Fitting a minibinder to an intradiol ring-cleavage dioxygenase

How can a small protein grip a surface that mixes oily side chains with charges of both signs? That is the problem posed by this site on an intradiol ring-cleavage dioxygenase domain-containing protein from Actinoplanes. Its strands and loops offer methionine, leucine and valine alongside arginine, lysine and acidic residues. Covering nonpolar surface is generally favorable, but covering a charge is costly unless something replaces the water around it.

The target sequence is: MGHEERAAAPVMNRRAVITLDFPGPVPAICQLRPAPAAAGDRFVVQRELAPAGSGVPMMVRIRVLDALDRPLPGAVLEISQRAPEPSAPDLCGAQMTDPHGYAEFKTVFPGWDADLPAGFDVTLYLAGARDTGRFHFPAQVTGQVATLPAYRRNPAPLPPPEQPAGIMHVVPRDRYDLAAGLLATISAVTDR

The starting binder, 64 residues long, is: MEDDIYEIYWAMWDMDLDEEKYDKVKYIINDLKEDGYDKFSLEDGDDRVYIYFEKDGEPYSISI

In silico complex, binder last:
């Protein structure tokens, strides 16, 4: 075995697990769009969105860029998602972009709905304005996550919108154990 | 960018660092990378975080 099988795998398991085949590197970009400011805009600054063990651990790393592909530091990026358990409250949090334009979150792979592919709703707050968008995942990733117990109450997942819209680049922490965690990355572009 | 940085972020995830230490480790590693250091790793020492790295095959460490 390439990786040690010390994961808490269920019985009836295969020792030679087929490696997950995630798409190779593709520029993961989402163009954000202006949105009307909501009265009394309010966000909760927090990096950790989900309790430990509530789903597949997922580290989210988003770079915010302007129209000239330059990093935008000091902007507030908010994401929100469905919890893996449909009856649980939605998860959300916000982070300020660092000097290189990055915002990072500690969360879990989102749940989904019968008419909504798995994803994040994204809001960028910059200079009194707000831009919005939505990130999605490759269908293979969502399809495999959908087989896991934490997501059993979700409906059959819809595929993401066709490329090139906002599909994150996903790398498994352990190619043989999806539940060990995922890293999801994307660049969010604003015209500001 | 590099697979090594992903391993560092997962190590910090496993250590469950508070915001202050998380940001400090991130800053130190990024600063050292700009100066040509490589082969970063982390170790949890109960009350300190140890950052190991190298330059030209020479080992170094910082603790916080």
């Amino acid at each position: 075995m390439g990786h040690e099988e010390r994961a808490a795998a269920p019985v009836m398991n295969r020792r030679a697990v087929i490696t997950l085949d995630f798409p190779g590197p593709v520029p993961a970009i989402c163009q954000l769009r202006p949105a009307p400011a909501a009265a009394g805009d309010r966000f909760v600054v927090q990096r950790e969105l989900a309790p430990a063990g509530s789903g597949v651990p997922m580290m989210v790393r988003i770079r915010v860029l302007d129209a000239l592909d330059r990093p935008l530091p000091g902007a507030v990026l908010e994401i929100s998602q469905r919890a893996p358990e449909p009856s649980a409250p939605d998860l959300c949090g916000a982070q300020m972009t660092d000097p290189h334009g990055y915002a990072e979150f500690k969360t879990v792979f989102p749940g989904w709905d019968a008419d909504l592919p798995a994803g994040f709703d994204v809001t960028l707050y910059l200079a009194g304005a707000r831009d919005t968008g939505r990130f999605h995942f490759p269908a293979q990733v969502t399809g495999q996550v959908a087989t896991l117990p934490a997501y059993r109450r979700n409906p059959a997942p819809l595929p993401p919108p066709e490329q090139p819209a906002g599909i994150m680049h996903v790398v498994p922490r352990d190619r043989y154990d999806l539940a060990a965690g995922l890293l999801a990355t994307i660049s969010a572009v604003t015209d500001r | 960018m590099e697979d090594d940085i992903y391993e560092i972020y997962w190590a910090m995830w496993d250590m469950d660092l508070d915001e202050e230490k998380y940001d400090k480790v991130k800053y130190i590693i990024n600063d050292l990378k700009e100066d040509g250091y490589d082969k970063f790793s982390l170790e949890d020492g109960d009350d300190r975080v140890y950052i190991y790295f190298e330059k030209d095959g020479e080992p170094y460490s910082i603790s916080i």

All structures here are computed, and every effect on binding is an estimate that no experiment has checked.

The binder presents two helices. On the first, Y6, Y9, W10 and W13 lie against a target surface that includes M59 and L183. The second faces the target's R47, D98 and E104. Each round makes substitutions in the binder and compares the result with the reference, the best design so far.

Problem 1. What does K26->N, in the second helix, do to the starting design?

Solution. It is predicted to be neutral. Lysine forms salt bridges with target D98 and E104, whereas asparagine hydrogen-bonds to R61 and E104. The pose shifts, bringing binder Y27 and N30 onto the target while binder Y9 and W13 each lose a hydrogen bond. Gains and losses seem to cancel, and the reference stands.

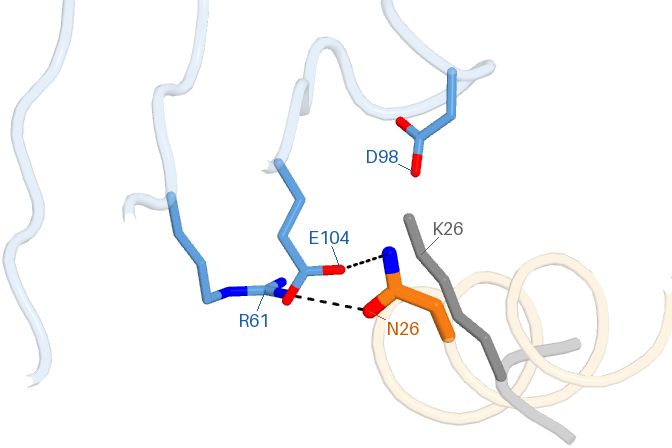
K26->N beside target R61, D98 and E104, with the old side chain gray, the new one orange and target residues blue. The close-ups each come from a single predicted structure, whose polar contacts are dashed; some don't hold up in repeat predictions, and the text doesn't count them.

Problem 2. What about K26->L at the same position?

Solution. Predicted binding is weaker, so the lysine stays. No reliable pose emerges. Since asparagine also gives up the salt bridges, their loss is an incomplete explanation. More plausibly, leucine crowds target D98 and E104 with a bulky group that cannot hydrogen-bond.

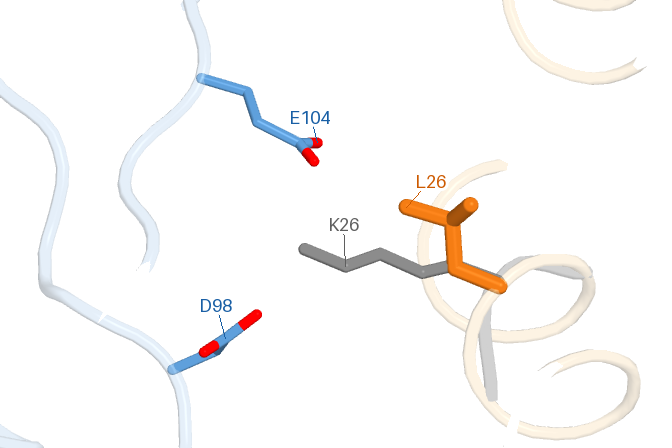
K26->L, laid onto the reference pose, with target D98 and E104.

Problem 3. How does Y22->W, in the second helix, fare?

Solution. Predicted binding is much stronger, and this becomes the reference. Tyrosine rests against target R47 and hydrogen-bonds to E104. Tryptophan keeps both interactions and also packs against E104 and K106. Its larger ring probably covers more of these long side chains while its NH can still serve the carboxylate. Elsewhere, binder W10 reaches target L183, though binder W13 loses a backbone hydrogen bond to target K106.

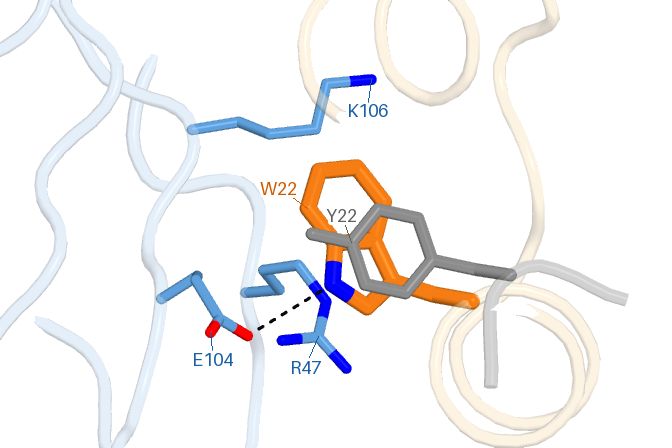
Y22->W with target R47, E104 and K106.

Problem 4. What follows from Y9->H/W22->Y/K26->L/E34->Q, spread over both helices?

Solution. The set is predicted to be strongly deleterious and is dropped. No pose can be trusted, but the set undoes the favorable tryptophan and repeats the unfavorable leucine. It also alters Y9, which lies on target M59, R61 and E104, and E34, which hydrogen-bonds to target H100. Their share of the damage is unknown.

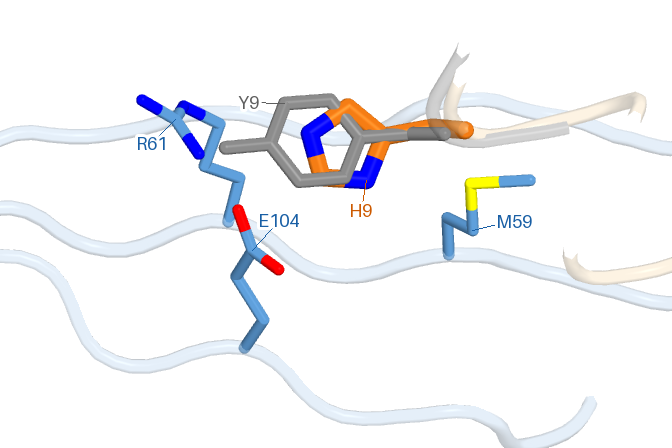
Y9->H with target M59, R61 and E104.

Problem 5. Does shortening an acid in the second helix, E19->D, matter?

Solution. Predicted binding hardly changes, and the reference stays. Glutamate packs against target Q46 and R47, forms a salt bridge with R47, and hydrogen-bonds to its backbone and to Q95. Aspartate keeps only the salt bridge, which suggests that the other contacts add little here.

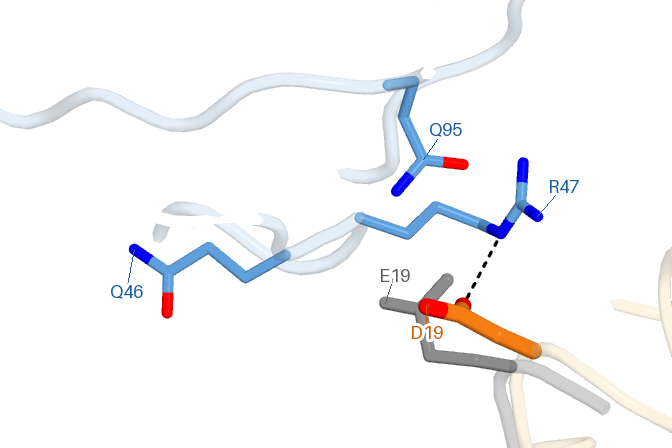
E19->D with target Q46, R47 and Q95.

Problem 6. What happens with M1->E/Y9->R/W13->Y/D14->L, at the N terminus and along the first helix?

Solution. Predicted binding is far weaker, and none is kept. With no dependable pose, we can only reason from the old contacts. Arginine at 9 would approach the like charge of target R61, tyrosine at 13 may cover less of target P57, M58, M59 and K106, and leucine cannot keep the salt bridge from D14 to target R173. M1 has no steady contact to lose.

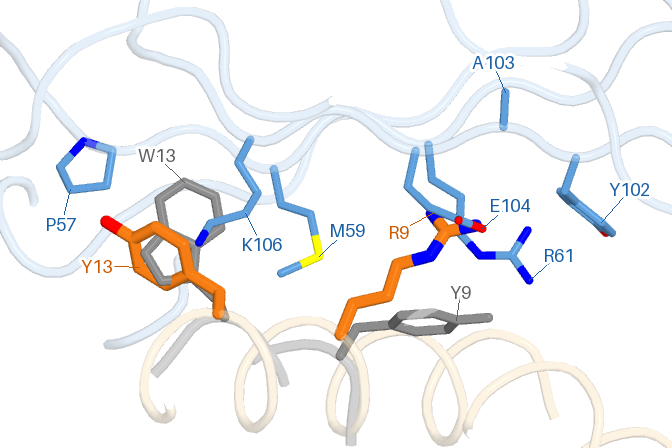
W13->Y and Y9->R, laid onto the reference pose, with target residues including P57, M59, R61, E104 and K106.

Problem 7. How about W13->F/E19->N/W22->F/E58->K, in both helices and the third strand?

Solution. Together they are predicted to be highly deleterious, so the reference holds. F13 loses target P57 and M58, although it gains F105 and a backbone hydrogen bond to K106. F22 retains only target R47 and has no donor for E104. N19 hydrogen-bonds to target R47 and Q95, and binder position 58 stays out of contact. The smaller rings are likely suspects, but neither is tested alone.

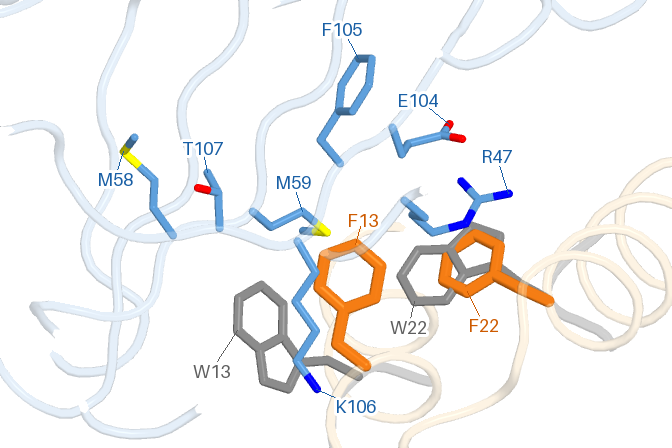
W13->F and W22->F with target residues including R47, M58, M59, E104, F105 and K106.

Problem 8. What is the effect of Y6->F/D14->S/D16->A/K26->R, in the helices and their connecting loop?

Solution. Much weaker binding is predicted, and the set is discarded. The pose is uncertain. Removing D14 and D16 forfeits salt bridges to target R173 and K106, which may contribute. Yet even the milder changes, at Y6 on target L183 and K26 beside target D98 and E104, cannot be cleared.

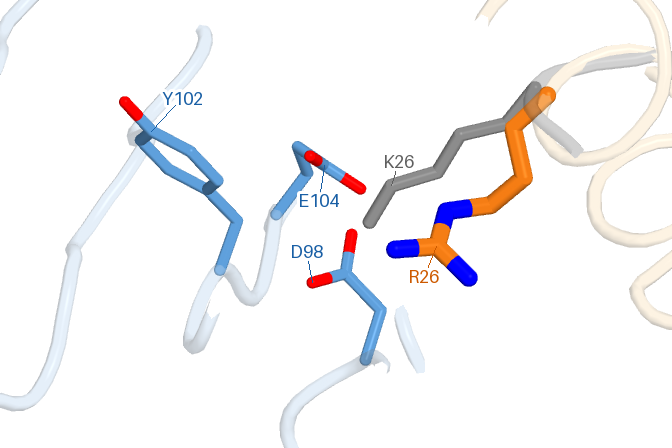
K26->R, laid onto the reference pose, with target D98, Y102 and E104.

Problem 9. What does removing a hydroxyl in the second strand, Y52->F, do?

Solution. The prediction is neutral, leaving the reference as it is. Neither ring makes steady contact with the target, so the hydroxyl has no evident role at the interface.

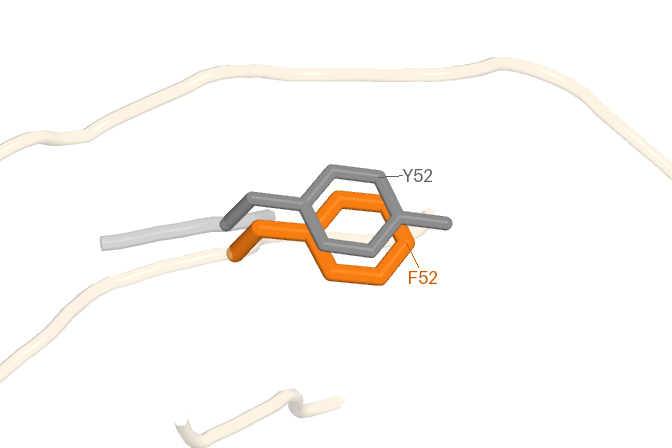
Y52->F, with no target residue near enough to draw.

Problem 10. And F40->M, in a loop?

Solution. Predicted binding stays about level, and F40 is retained. Neither side chain engages the target. Binder Y6 picks up target V171 and binder E19 slips off target Q46, with no apparent net effect.

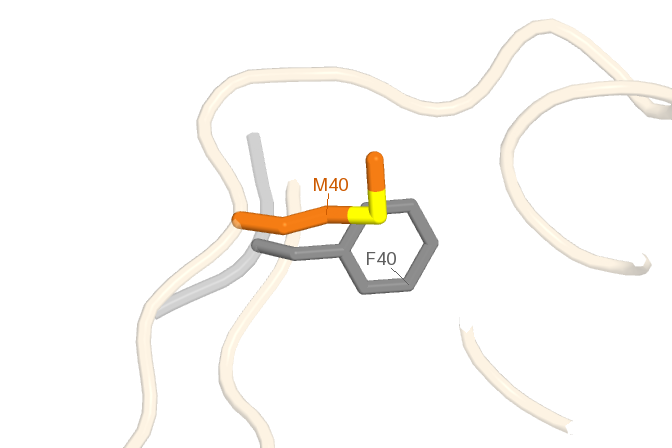
F40->M, with no target residue within drawing range.

Problem 11. What comes of Y9->L/E19->N/D23->S/K26->A, across both helices?

Solution. The combination is predicted to be beneficial and becomes the reference. L9 still packs against target M59 and E104 but releases R61. N19 and S23 replace salt bridges to target R47 with hydrogen bonds, and N19 also bonds to Q95. A26 only grazes target D98 and E104. Meanwhile, binder N30 reaches target R61, Y27 meets target H100 as E34 loses its hydrogen bond there, and Y6 adds target V171.

Smaller, uncharged side chains may let the helices settle with less cost in displaced water. No single substitution can claim the gain, but those salt bridges are evidently dispensable in the model.

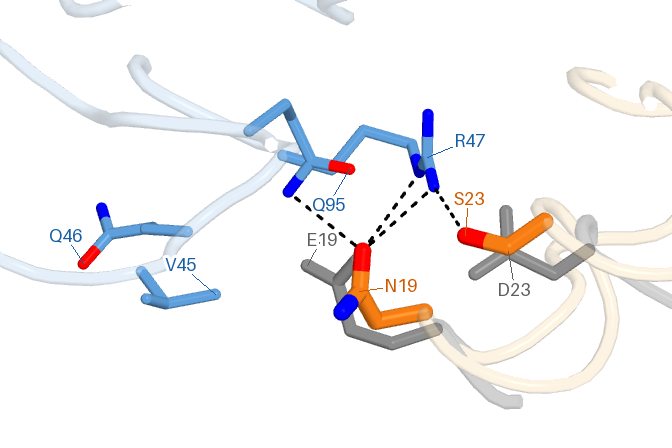
E19->N and D23->S with target V45, Q46, R47 and Q95.

Problem 12. Does K33->V, in the second helix, make a difference?

Solution. It is predicted to make essentially none, and it is not adopted. Although this helix faces the target, neither lysine nor valine at 33 touches it consistently.

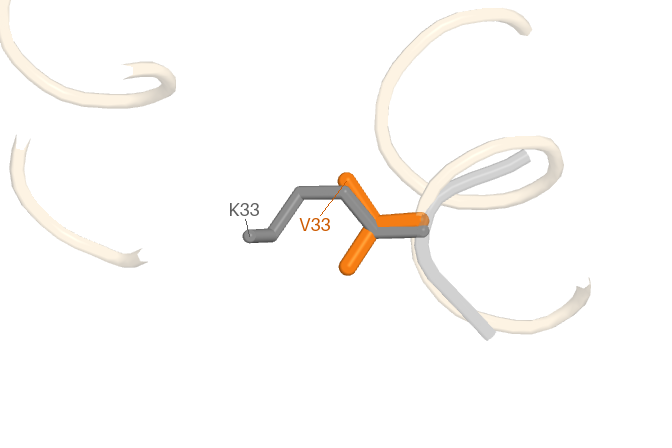
K33->V, with no target residue close enough to show.

Problem 13. How does the binder take I5->D/Y6->M/D14->Y/A26->G, all in helices?

Solution. Predicted binding is much weaker, and the reference stands. No convincing pose is found. The set removes the ring on target V171 and L183 and the acid paired with target R173. I5 and A26 have only marginal contacts, but aspartate and glycine could destabilize their helices.

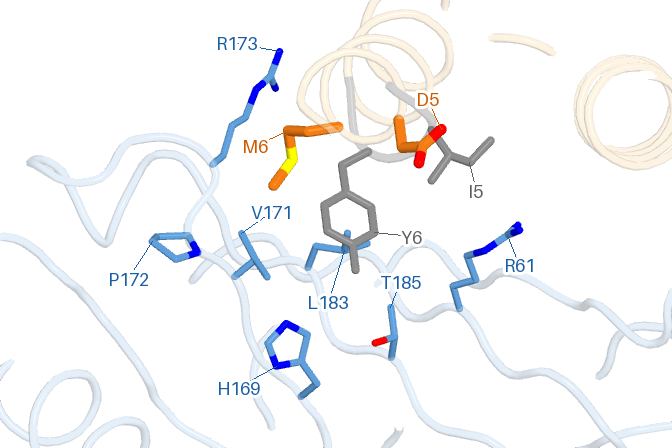
Y6->M and I5->D, laid onto the reference pose, with target residues including R61, V171, R173 and L183.

Problem 14. What if the loop between the helices carries D16->N?

Solution. This is predicted to be neutral, so D16 remains. Aspartate forms a salt bridge with target K106 but sits near the like charge of E48. Asparagine hydrogen-bonds to K106 without that repulsion, apparently an even trade.

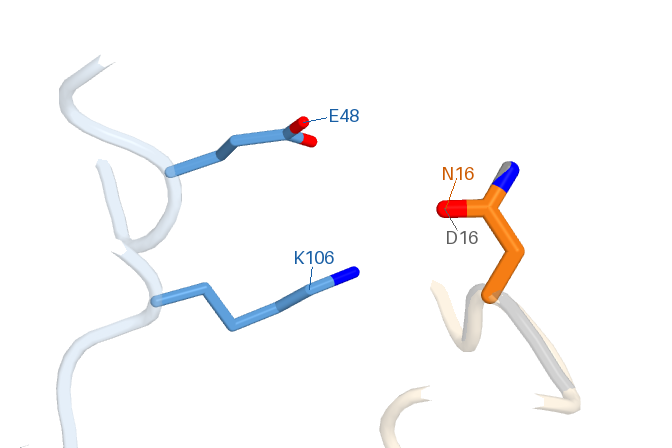
D16->N with target E48 and K106.

Problem 15. Where does I5->L/L9->V/W13->H/A26->M, mostly in the first helix, lead?

Solution. It leads to far weaker predicted binding and is set aside. V9 and H13 each keep only target M59, and binder W10 and W22 lose packing as well. L5 now lies against target R61 and M26 against target E104, but these gains seem unable to offset the thinner coverage at the center.

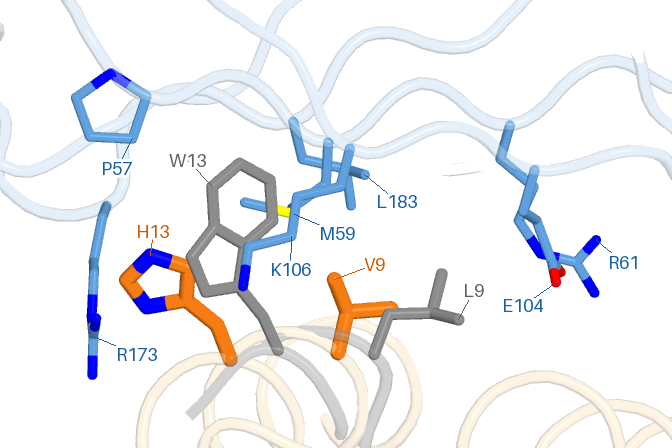
W13->H and L9->V with target residues including P57, M59, E104 and K106.

Problem 16. What does adding a charge to the first strand, S41->D, do?

Solution. Predicted binding is essentially unchanged, as is the reference. Neither serine nor aspartate has a steady partner on the target.

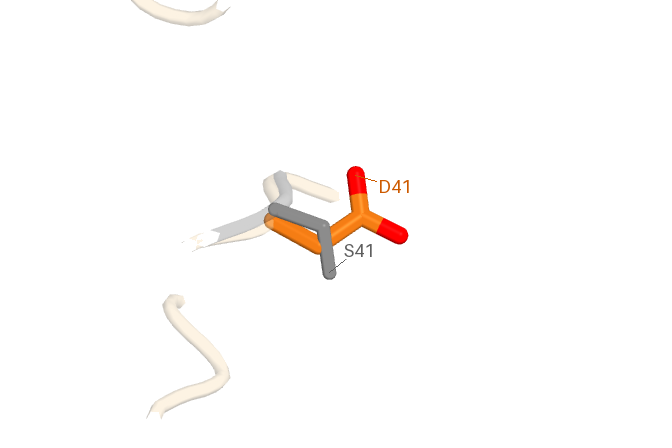
S41->D, with no target residue nearby to draw.

Problem 17. What is the result of I5->E/Y6->P/W13->F/N19->D, in the two helices?

Solution. The predicted effect is severely deleterious, and nothing carries forward. E5 and D19 gain salt bridges to target R61 and R47. However, P6 loses target V171, F13 loses target P57 and M58, and D19 loses target Q95. Proline may also distort the helix. Added charge pairs do not rescue this combination.

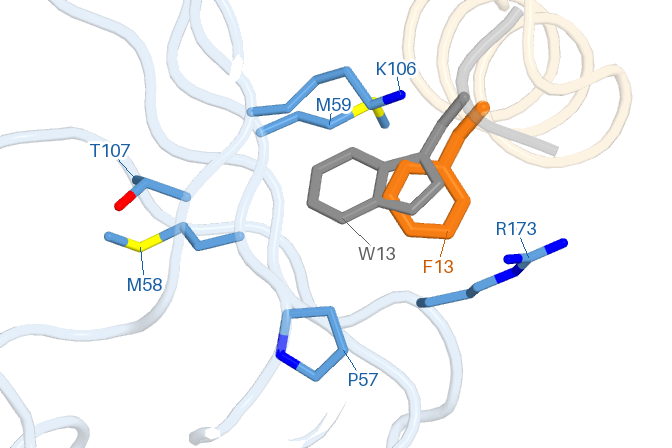
W13->F with target residues including P57, M58, M59 and K106.

Problem 18. How does E2->G, at the start of the first helix, fare?

Solution. It is predicted to be neutral and is not kept. Neither residue holds a contact with the target, and any added flexibility so near the terminus probably matters little.

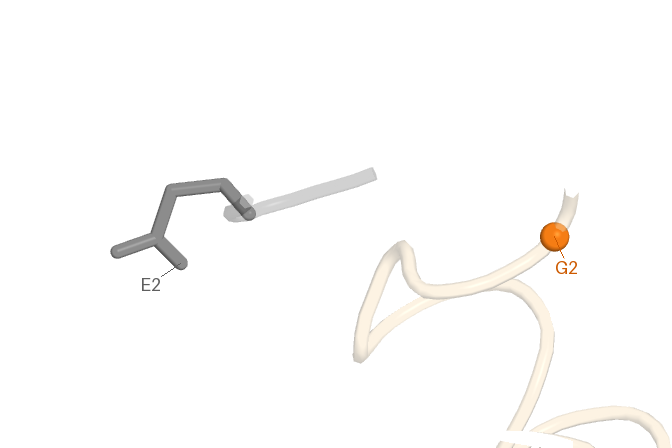
E2->G, with the reference binder laid onto the new pose and no target residue close enough to draw.

The best design overall comes from round 11 and carries Y9->L/E19->N/Y22->W/D23->S/K26->A. Its modeled interface is confident, and its predicted binding is much stronger than that of the start.

Its sequence is: MEDDIYEILWAMWDMDLDNEKWSKVAYIINDLKEDGYDKFSLEDGDDRVYIYFEKDGEPYSISI

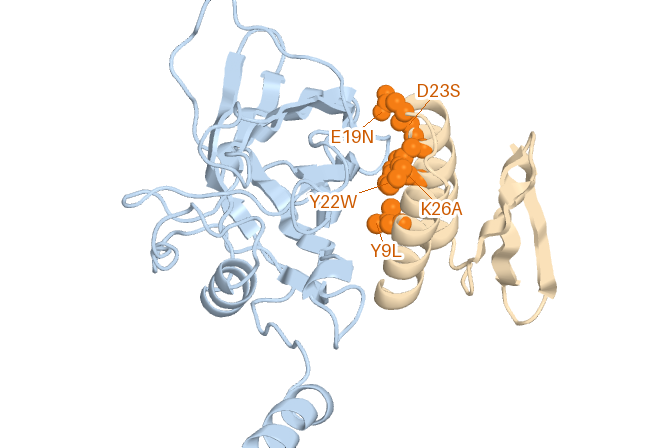
The final complex, with the target pale blue, the binder pale orange and side chains that differ from the start as orange spheres.

What, then, does this target want? Most clearly, the predictions favor tryptophan at binder position 22, lying against target R47, M59, E104 and K106 and hydrogen-bonding to E104. On the first helix they favor broad nonpolar coverage: binder Y6 on target V171 and L183, with L9, W10 and W13 around target M59. W10 is never varied, and every variant with a smaller ring at 13 fares poorly, though always alongside other substitutions.

Around that core, the predictions favor polar partners that need not all be charged. Binder N19 and S23 serve target R47, D14 pairs with target R173, and either aspartate or asparagine at 16 suits target K106. In the final model, binder Y27, N30, D31 and E34 extend the interface around target H100. Position 26 accepts lysine, asparagine or, in combination, alanine.

The predictions argue against leucine at 26, against shrinking the interface tryptophans, and against giving up packing to gain salt bridges. The single substitutions tried away from the interface offer no predicted gain.